Scientist: A protein surface that mixes charges, greasy side chains and exposed backbone asks a binder to supply several kinds of chemistry at once. Here the target is a HicB-like antitoxin domain-containing protein from the Terrabacteria group, and the binder is a nanobody.

Target: MKNKYWVVYINEDDSDWVNVTFPDIPGLKSCGVGIDDARKMVKEALEYAISLDFNNCKSIKMSDKSKIIEEYPNGLIEVMEAGV

Starting binder: QVQLVESGGGLVQAGDSLRLSCAASGRTPSIFAYAWFRQAPGKEREFVAAIDTSDGSTYYADSVRGRFTISKDNAKNTVNLRMNSLKSEDTAIYYCAAGRSFFEMGSYKESQYNYWGQGTQVTVSS

This is the structural model for those sequences.
Amino acid sequence: MKNKYWVVYINEDDSDWVNVTFPDIPGLKSCGVGIDDARKMVKEALEYAISLDFNNCKSIKMSDKSKIIEEYPNGLIEVMEAGV
Amino acid sequence: QVQLVESGGGLVQAGDSLRLSCAASGRTPSIFAYAWFRQAPGKEREFVAAIDTSDGSTYYADSVRGRFTISKDNAKNTVNLRMNSLKSEDTAIYYCAAGRSFFEMGSYKESQYNYWGQGTQVTVSS
């Protein structure tokens, strides 16, 4: 069964690097070279986290979007589906 | 593309200290994790230490906790491993590794790291 996760993309200063954070998975971080690579890295990172910590990842309740916007006012916010 | 080059290995006596350095080159401003692994003769490569560069969190194998310190020098773009109270059991090739993703529960796993150095030999004599 697949689950949904908040993902926030943040451009690094004057760089083509995109930093990725997962608001509801505090031990997980990623990055990519541009947004397309970053989205690819997000999928890999989520699948890795689920493989290591299946029960916690499957039970995550998504935070309110307004809280995400407040914490990351300059981030691109997406929902990513991952799992089995 | 990231290149990692280790330095600082050598021959020391038990009880001595040694400092390893890992220089990262290439376009890598957003690597989130660096780690040291080591491989003793006839053994599998094992985790030593990792650092999450976004918040400075550090992780250590039980065998080195309290003796080894991993740190990041952002100005020089190097990762250092200070090794104190060295024992003959610490004799190994030490590898620097880096990852574009980091999950703390996987900090000890080789599969978390995308880039690897060639290794530097550390030999601790009795």

Colleague: Every structure and outcome here is computed, with no experiment to confirm it. Numbering is sequential along each chain, and each mutant is built on the running best and compared with it.

Scientist: In the binder's CDR3 loop, S101 hydrogen-bonds to target S30. What does S101L do?

Colleague: Computed binding goes up, making this the running best. Leucine rests against target S30, M41, A45 and Y48. Covering this largely nonpolar patch probably outweighs losing the hydrogen bond, along with binder R27's salt bridge to target D16.

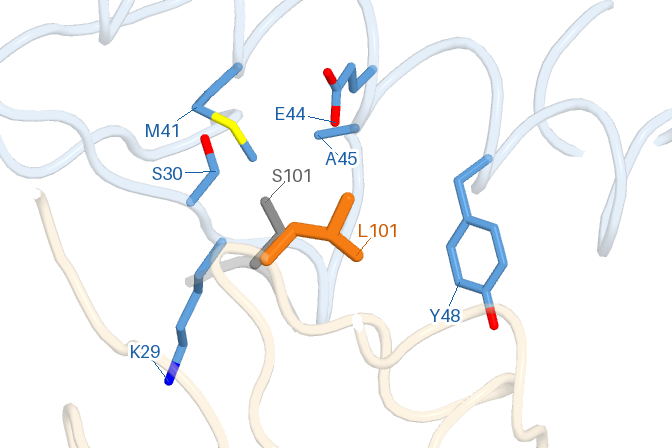
S101L, with the old side chain gray, the new one orange, and target residues including S30, M41, A45 and Y48 blue. Each close-up shows one of several predicted models, with close polar atoms joined by dashes; the discussion ignores those that don't recur across predictions.

Scientist: And R100M? The arginine pairs backbones with target C31, touches M41 and forms a salt bridge with D37.

Colleague: That mutant is expected to be a much weaker binder. No reliable pose emerges, perhaps because methionine offers the acid no positive charge.

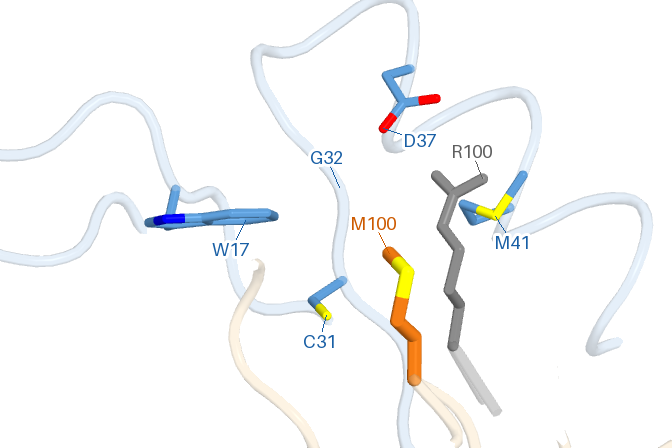
R100M beside target C31, D37 and M41.

Scientist: What about D52S+G106R? D52, in CDR2, pairs with target K29, while G106, in CDR3, hydrogen-bonds through its backbone to target Y48.

Colleague: Computed binding goes down sharply, and the binder's placement becomes uncertain. Either the lost charge pair or bulk replacing glycine could be responsible.

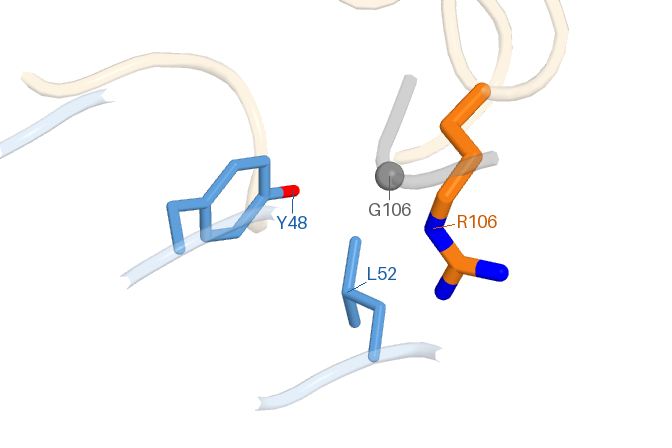
G106R near target Y48 and L52.

Scientist: Binder S30, in CDR1, has no consistent contact at this point. How does S30I fare?

Colleague: Computed binding is about the same, so serine stays. Isoleucine only grazes target W17 and C31, apparently burying too little surface to matter.

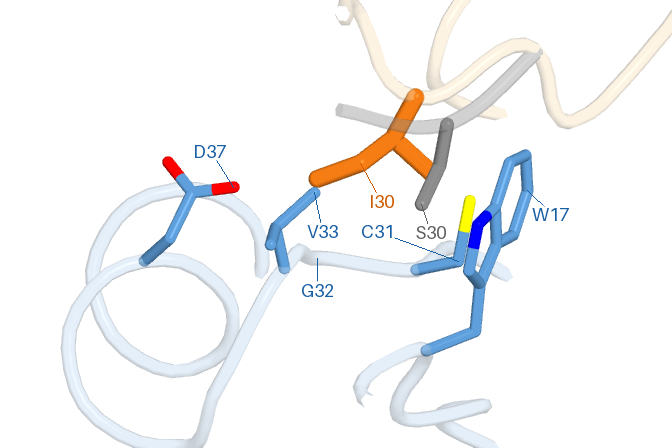
S30I near target W17 and C31.

Scientist: Take F102W+F103Y, in CDR3. F102 pairs backbones with target K29, and F103 lies against target G27, L28, Y48, A49, L52 and D53.

Colleague: Predicted binding holds level, and neither substitution is kept. Tryptophan preserves the backbone bond, while tyrosine adds contact with target I25 and a hydrogen bond to D53. The added contacts don't explain the flat result.

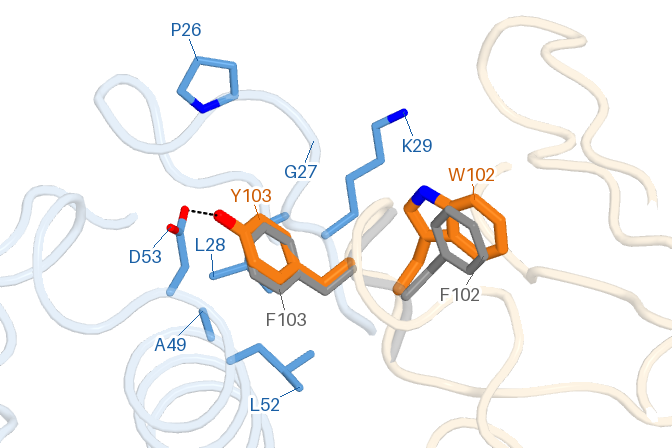
F102W+F103Y with target G27, K29, L52 and D53.

Scientist: D55E+F103M changes that same ring, plus a CDR2 aspartate paired with target K29. What happens?

Colleague: A far weaker binder is expected, with no dependable pose. Glutamate keeps the charge but extends its reach, and methionine is greasy but has no flat ring, so either may spoil the fit.

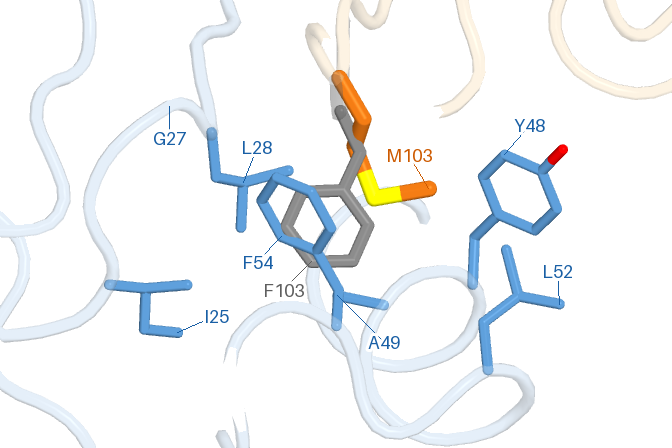
F103M among target L28, Y48, A49 and L52.

Scientist: Binder Q112, in CDR3, leans on target Y48 and hydrogen-bonds to it. What of Q112S?

Colleague: Computed binding goes down. Serine keeps both interactions, so its own contacts don't explain the drop, though binder G106 loses its backbone bond to target Y48.

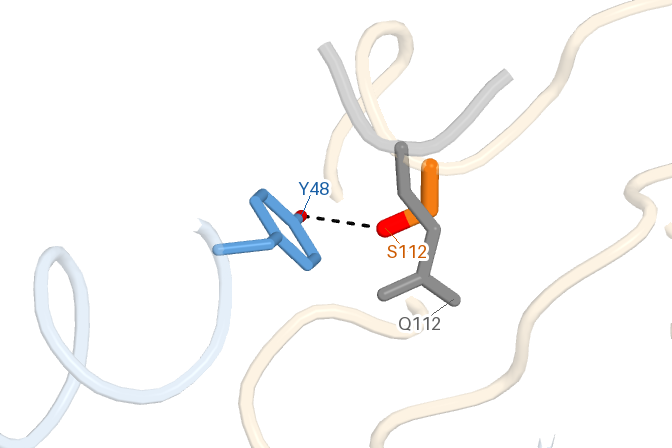
Q112S beside target Y48.

Scientist: Suppose the ring lying against target L28, Y48 and L52 becomes a cation, with F103R?

Colleague: Computed binding falls steeply, and no convincing complex forms. Burying a charge among those nonpolar side chains is probably costly.

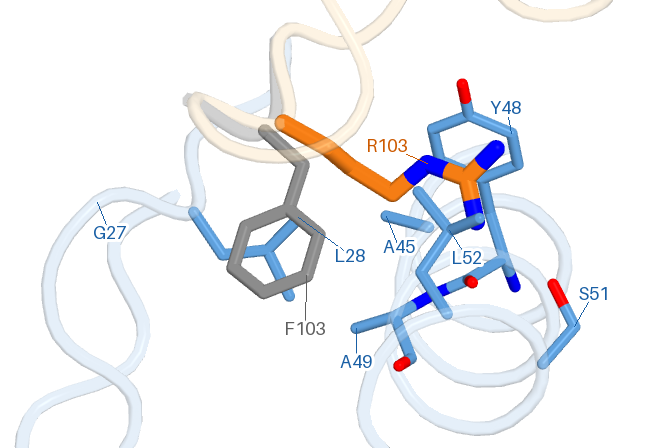
F103R laid onto the earlier pose, with target L28, Y48 and L52.

Scientist: And F103E, placing an acid in the same patch?

Colleague: It too is expected to bind far more weakly, with no settled pose. A carboxylate gives up its water reluctantly, and target D53 may also repel it.

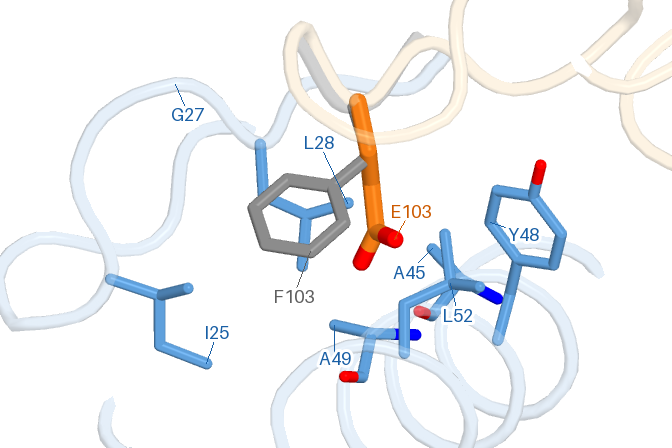
F103E laid onto the earlier pose, with target L28, A49 and L52.

Scientist: R100E+Q112I replaces the binder's partners for target D37 and Y48, respectively. How does it compare?

Colleague: Computed binding drops a long way, leaving the pose unresolved. Glutamate might repel target D37, and isoleucine's side chain cannot hydrogen-bond, but their effects aren't separable here.

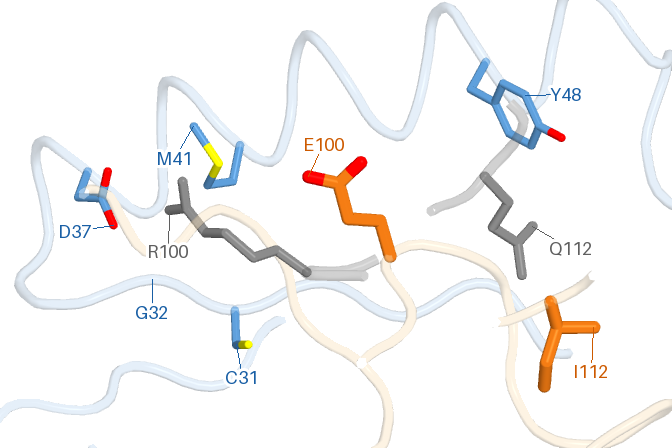
R100E+Q112I with target D37, M41 and Y48.

Scientist: Consider S54Y+M105K. S54, in CDR2, hydrogen-bonds to target K29, and M105, in CDR3, touches target D53.

Colleague: This is expected to be a stronger binder, and both substitutions join S101L in the running best. Tyrosine lies against target T21 and K29, while lysine keeps the D53 contact and adds a salt bridge. Broader packing, charge matching or both could account for the gain.

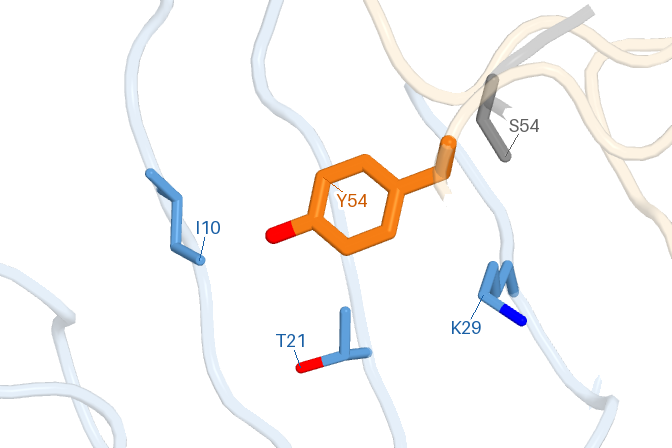
S54Y near target I10, T21 and K29.

Scientist: What about T28W+R100E? T28, in CDR1, just brushes target W17, while R100 now touches target W17 as well as C31, M41 and D37.

Colleague: Computed binding goes far down, with no trustworthy pose. Charge reversal near target D37 is again a suspect, although the bulky tryptophan may contribute.

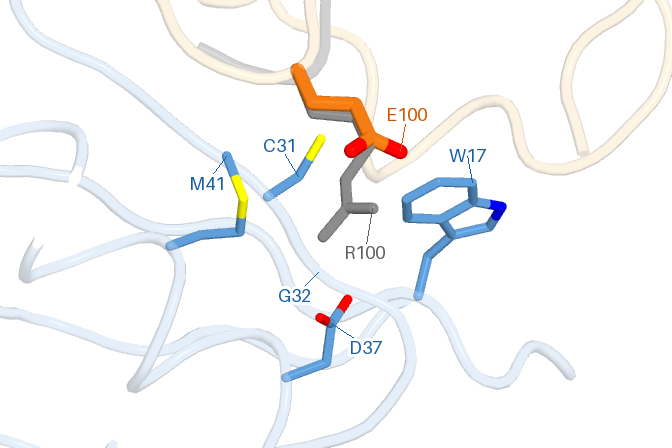
R100E laid onto the earlier pose, with target W17, D37 and M41.

Scientist: How about Q112L, replacing the amide that hydrogen-bonds to target Y48?

Colleague: The prediction is a much weaker binder. Leucine still touches Y48 but loses the hydrogen bond, and binder Y54 leaves target T21. Since serine kept that bond and suffered less, both polarity and reach may matter.

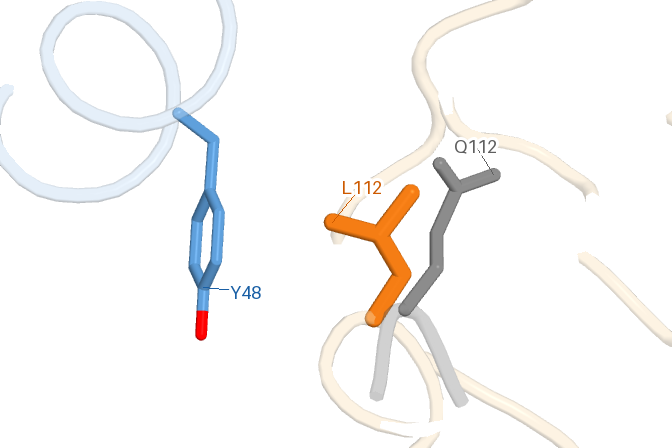
Q112L beside target Y48.

Scientist: In P29V+D52L, the CDR1 proline starts against target W17 and C31, and the aspartate starts paired with target K29. What follows?

Colleague: A large fall in computed binding. Valine only skims target W17 and V33, leucine finds no lasting partner, and binder D55 also loses its salt bridge to target K29. Disrupting that charge cluster is a plausible cause, though neither substitution is isolated.

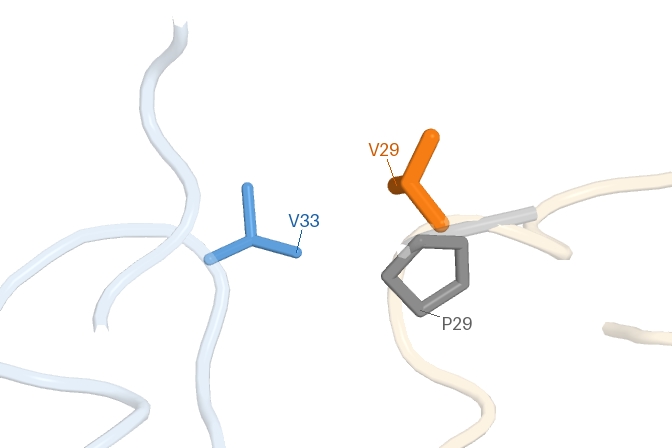
P29V near target V33, with the old binder laid onto the new pose.

Scientist: And S30F+D52I? Binder S30 now hydrogen-bonds to target E12, and D52 has its salt bridge to target K29.

Colleague: This mutant is expected to bind much more weakly and cannot be placed with confidence. Both substitutions put hydrocarbon beside a target charge, which may leave those charges poorly satisfied.

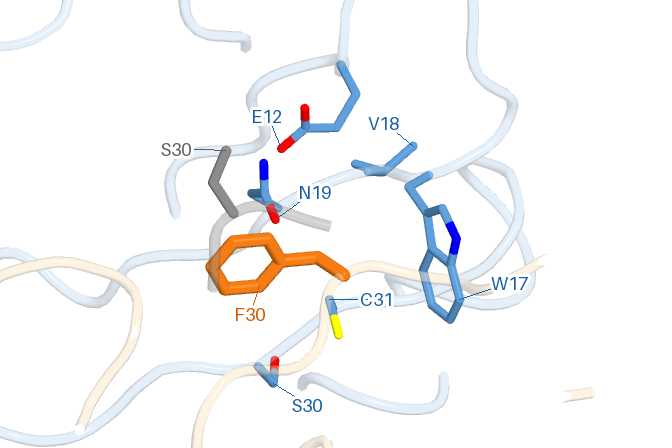
S30F laid onto the earlier pose, with target E12, W17 and N19.

Scientist: P29L+R100V alters two residues that touch target W17 and C31, including the partner of D37. What is predicted?

Colleague: Computed binding goes down heavily, and no clear pose appears. Valine lacks arginine's length and charge, which would fit the other losses at that position, but leucine's share is unknown.

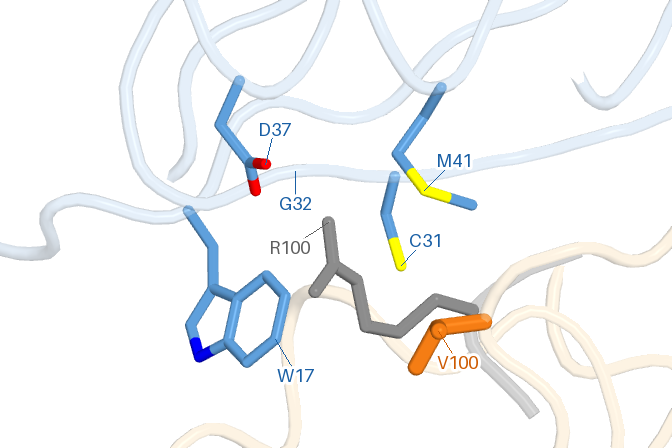
R100V laid onto the earlier pose, with target C31, D37 and M41.

Scientist: What if F103T puts a small polar residue where the ring spans target G27, L28 and the helix around Y48?

Colleague: Expect a far weaker binder. Threonine reaches only target Y48, and binder E104 loses its backbone bond to target G27. The ring may both fill the patch and hold the neighboring backbone in position.

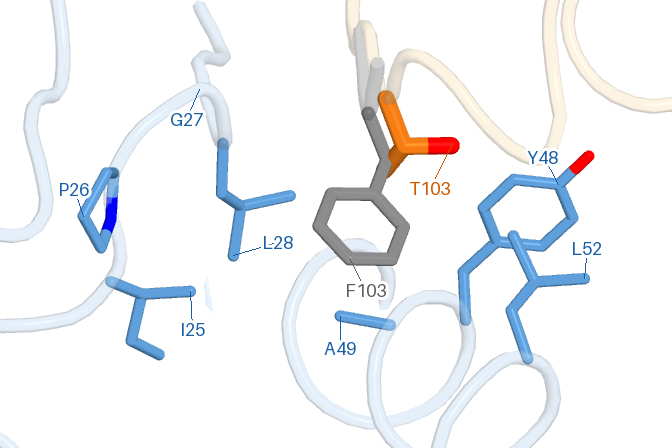
F103T with target G27, L28, Y48 and L52.

Scientist: And P29R+F103Y, changing that ring together with the proline against target W17 and C31?

Colleague: Computed binding goes up, and both are kept. Arginine forms a salt bridge with target D16, makes a backbone hydrogen bond to W17 and touches V33. Tyrosine retains the ring's contacts, adding target I25 and a hydrogen bond to D53. Binder Y54 also shifts from target T21 and K29 to E12 and W17. F103Y made little difference alongside F102W, which hints that arginine helps, but neither substitution is tested alone.

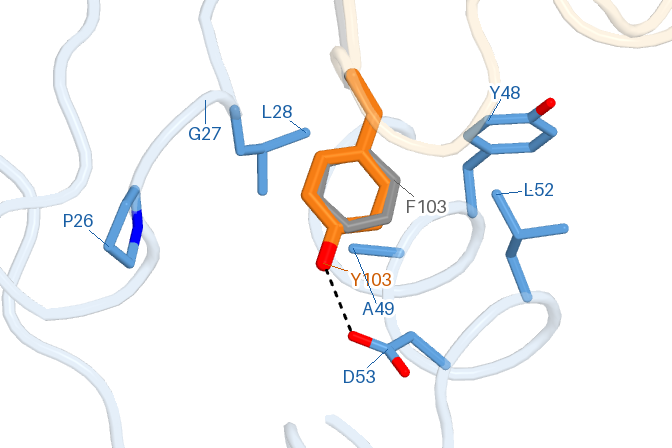
F103Y among target L28, Y48, L52 and D53.

Scientist: Which design is best overall?

Colleague: P29R+S54Y+S101L+F103Y+M105K, which has a confidently modelled interface and is expected to be a much stronger binder than the start.

Its sequence: QVQLVESGGGLVQAGDSLRLSCAASGRTRSIFAYAWFRQAPGKEREFVAAIDTYDGSTYYADSVRGRFTISKDNAKNTVNLRMNSLKSEDTAIYYCAAGRLFYEKGSYKESQYNYWGQGTQVTVSS

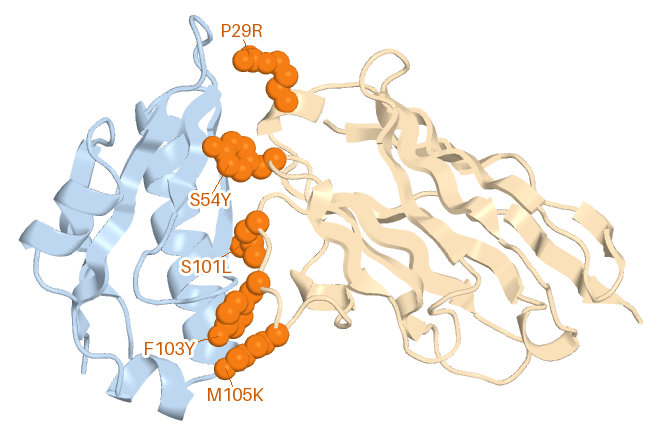
The final complex, with the target pale blue, the binder pale orange and side chains that differ from the start as orange spheres.

Scientist: So what does this target want from a binder?

Colleague: The predictions favor a CDR3 that pairs its backbone with target G27 and K29 and covers the nearby nonpolar surface, using leucine at binder position 101 and an aromatic ring at 103. Around that core they favor matched charges: binder D52 and D55 for target K29, binder K105 for target D53, and binder R29 for target D16. These positions, like binder Y54, only change in pairs, so their individual worth is uncertain.

They also favor keeping binder Q112 beside target Y48 and binder R100 beside target M41. Every mutant replacing either lowers computed binding, although the final model no longer shows the glutamine's hydrogen bond or the arginine's salt bridge. The changes to avoid, by these predictions, are a charged or small residue at binder 103 and removal of the acid at binder 52.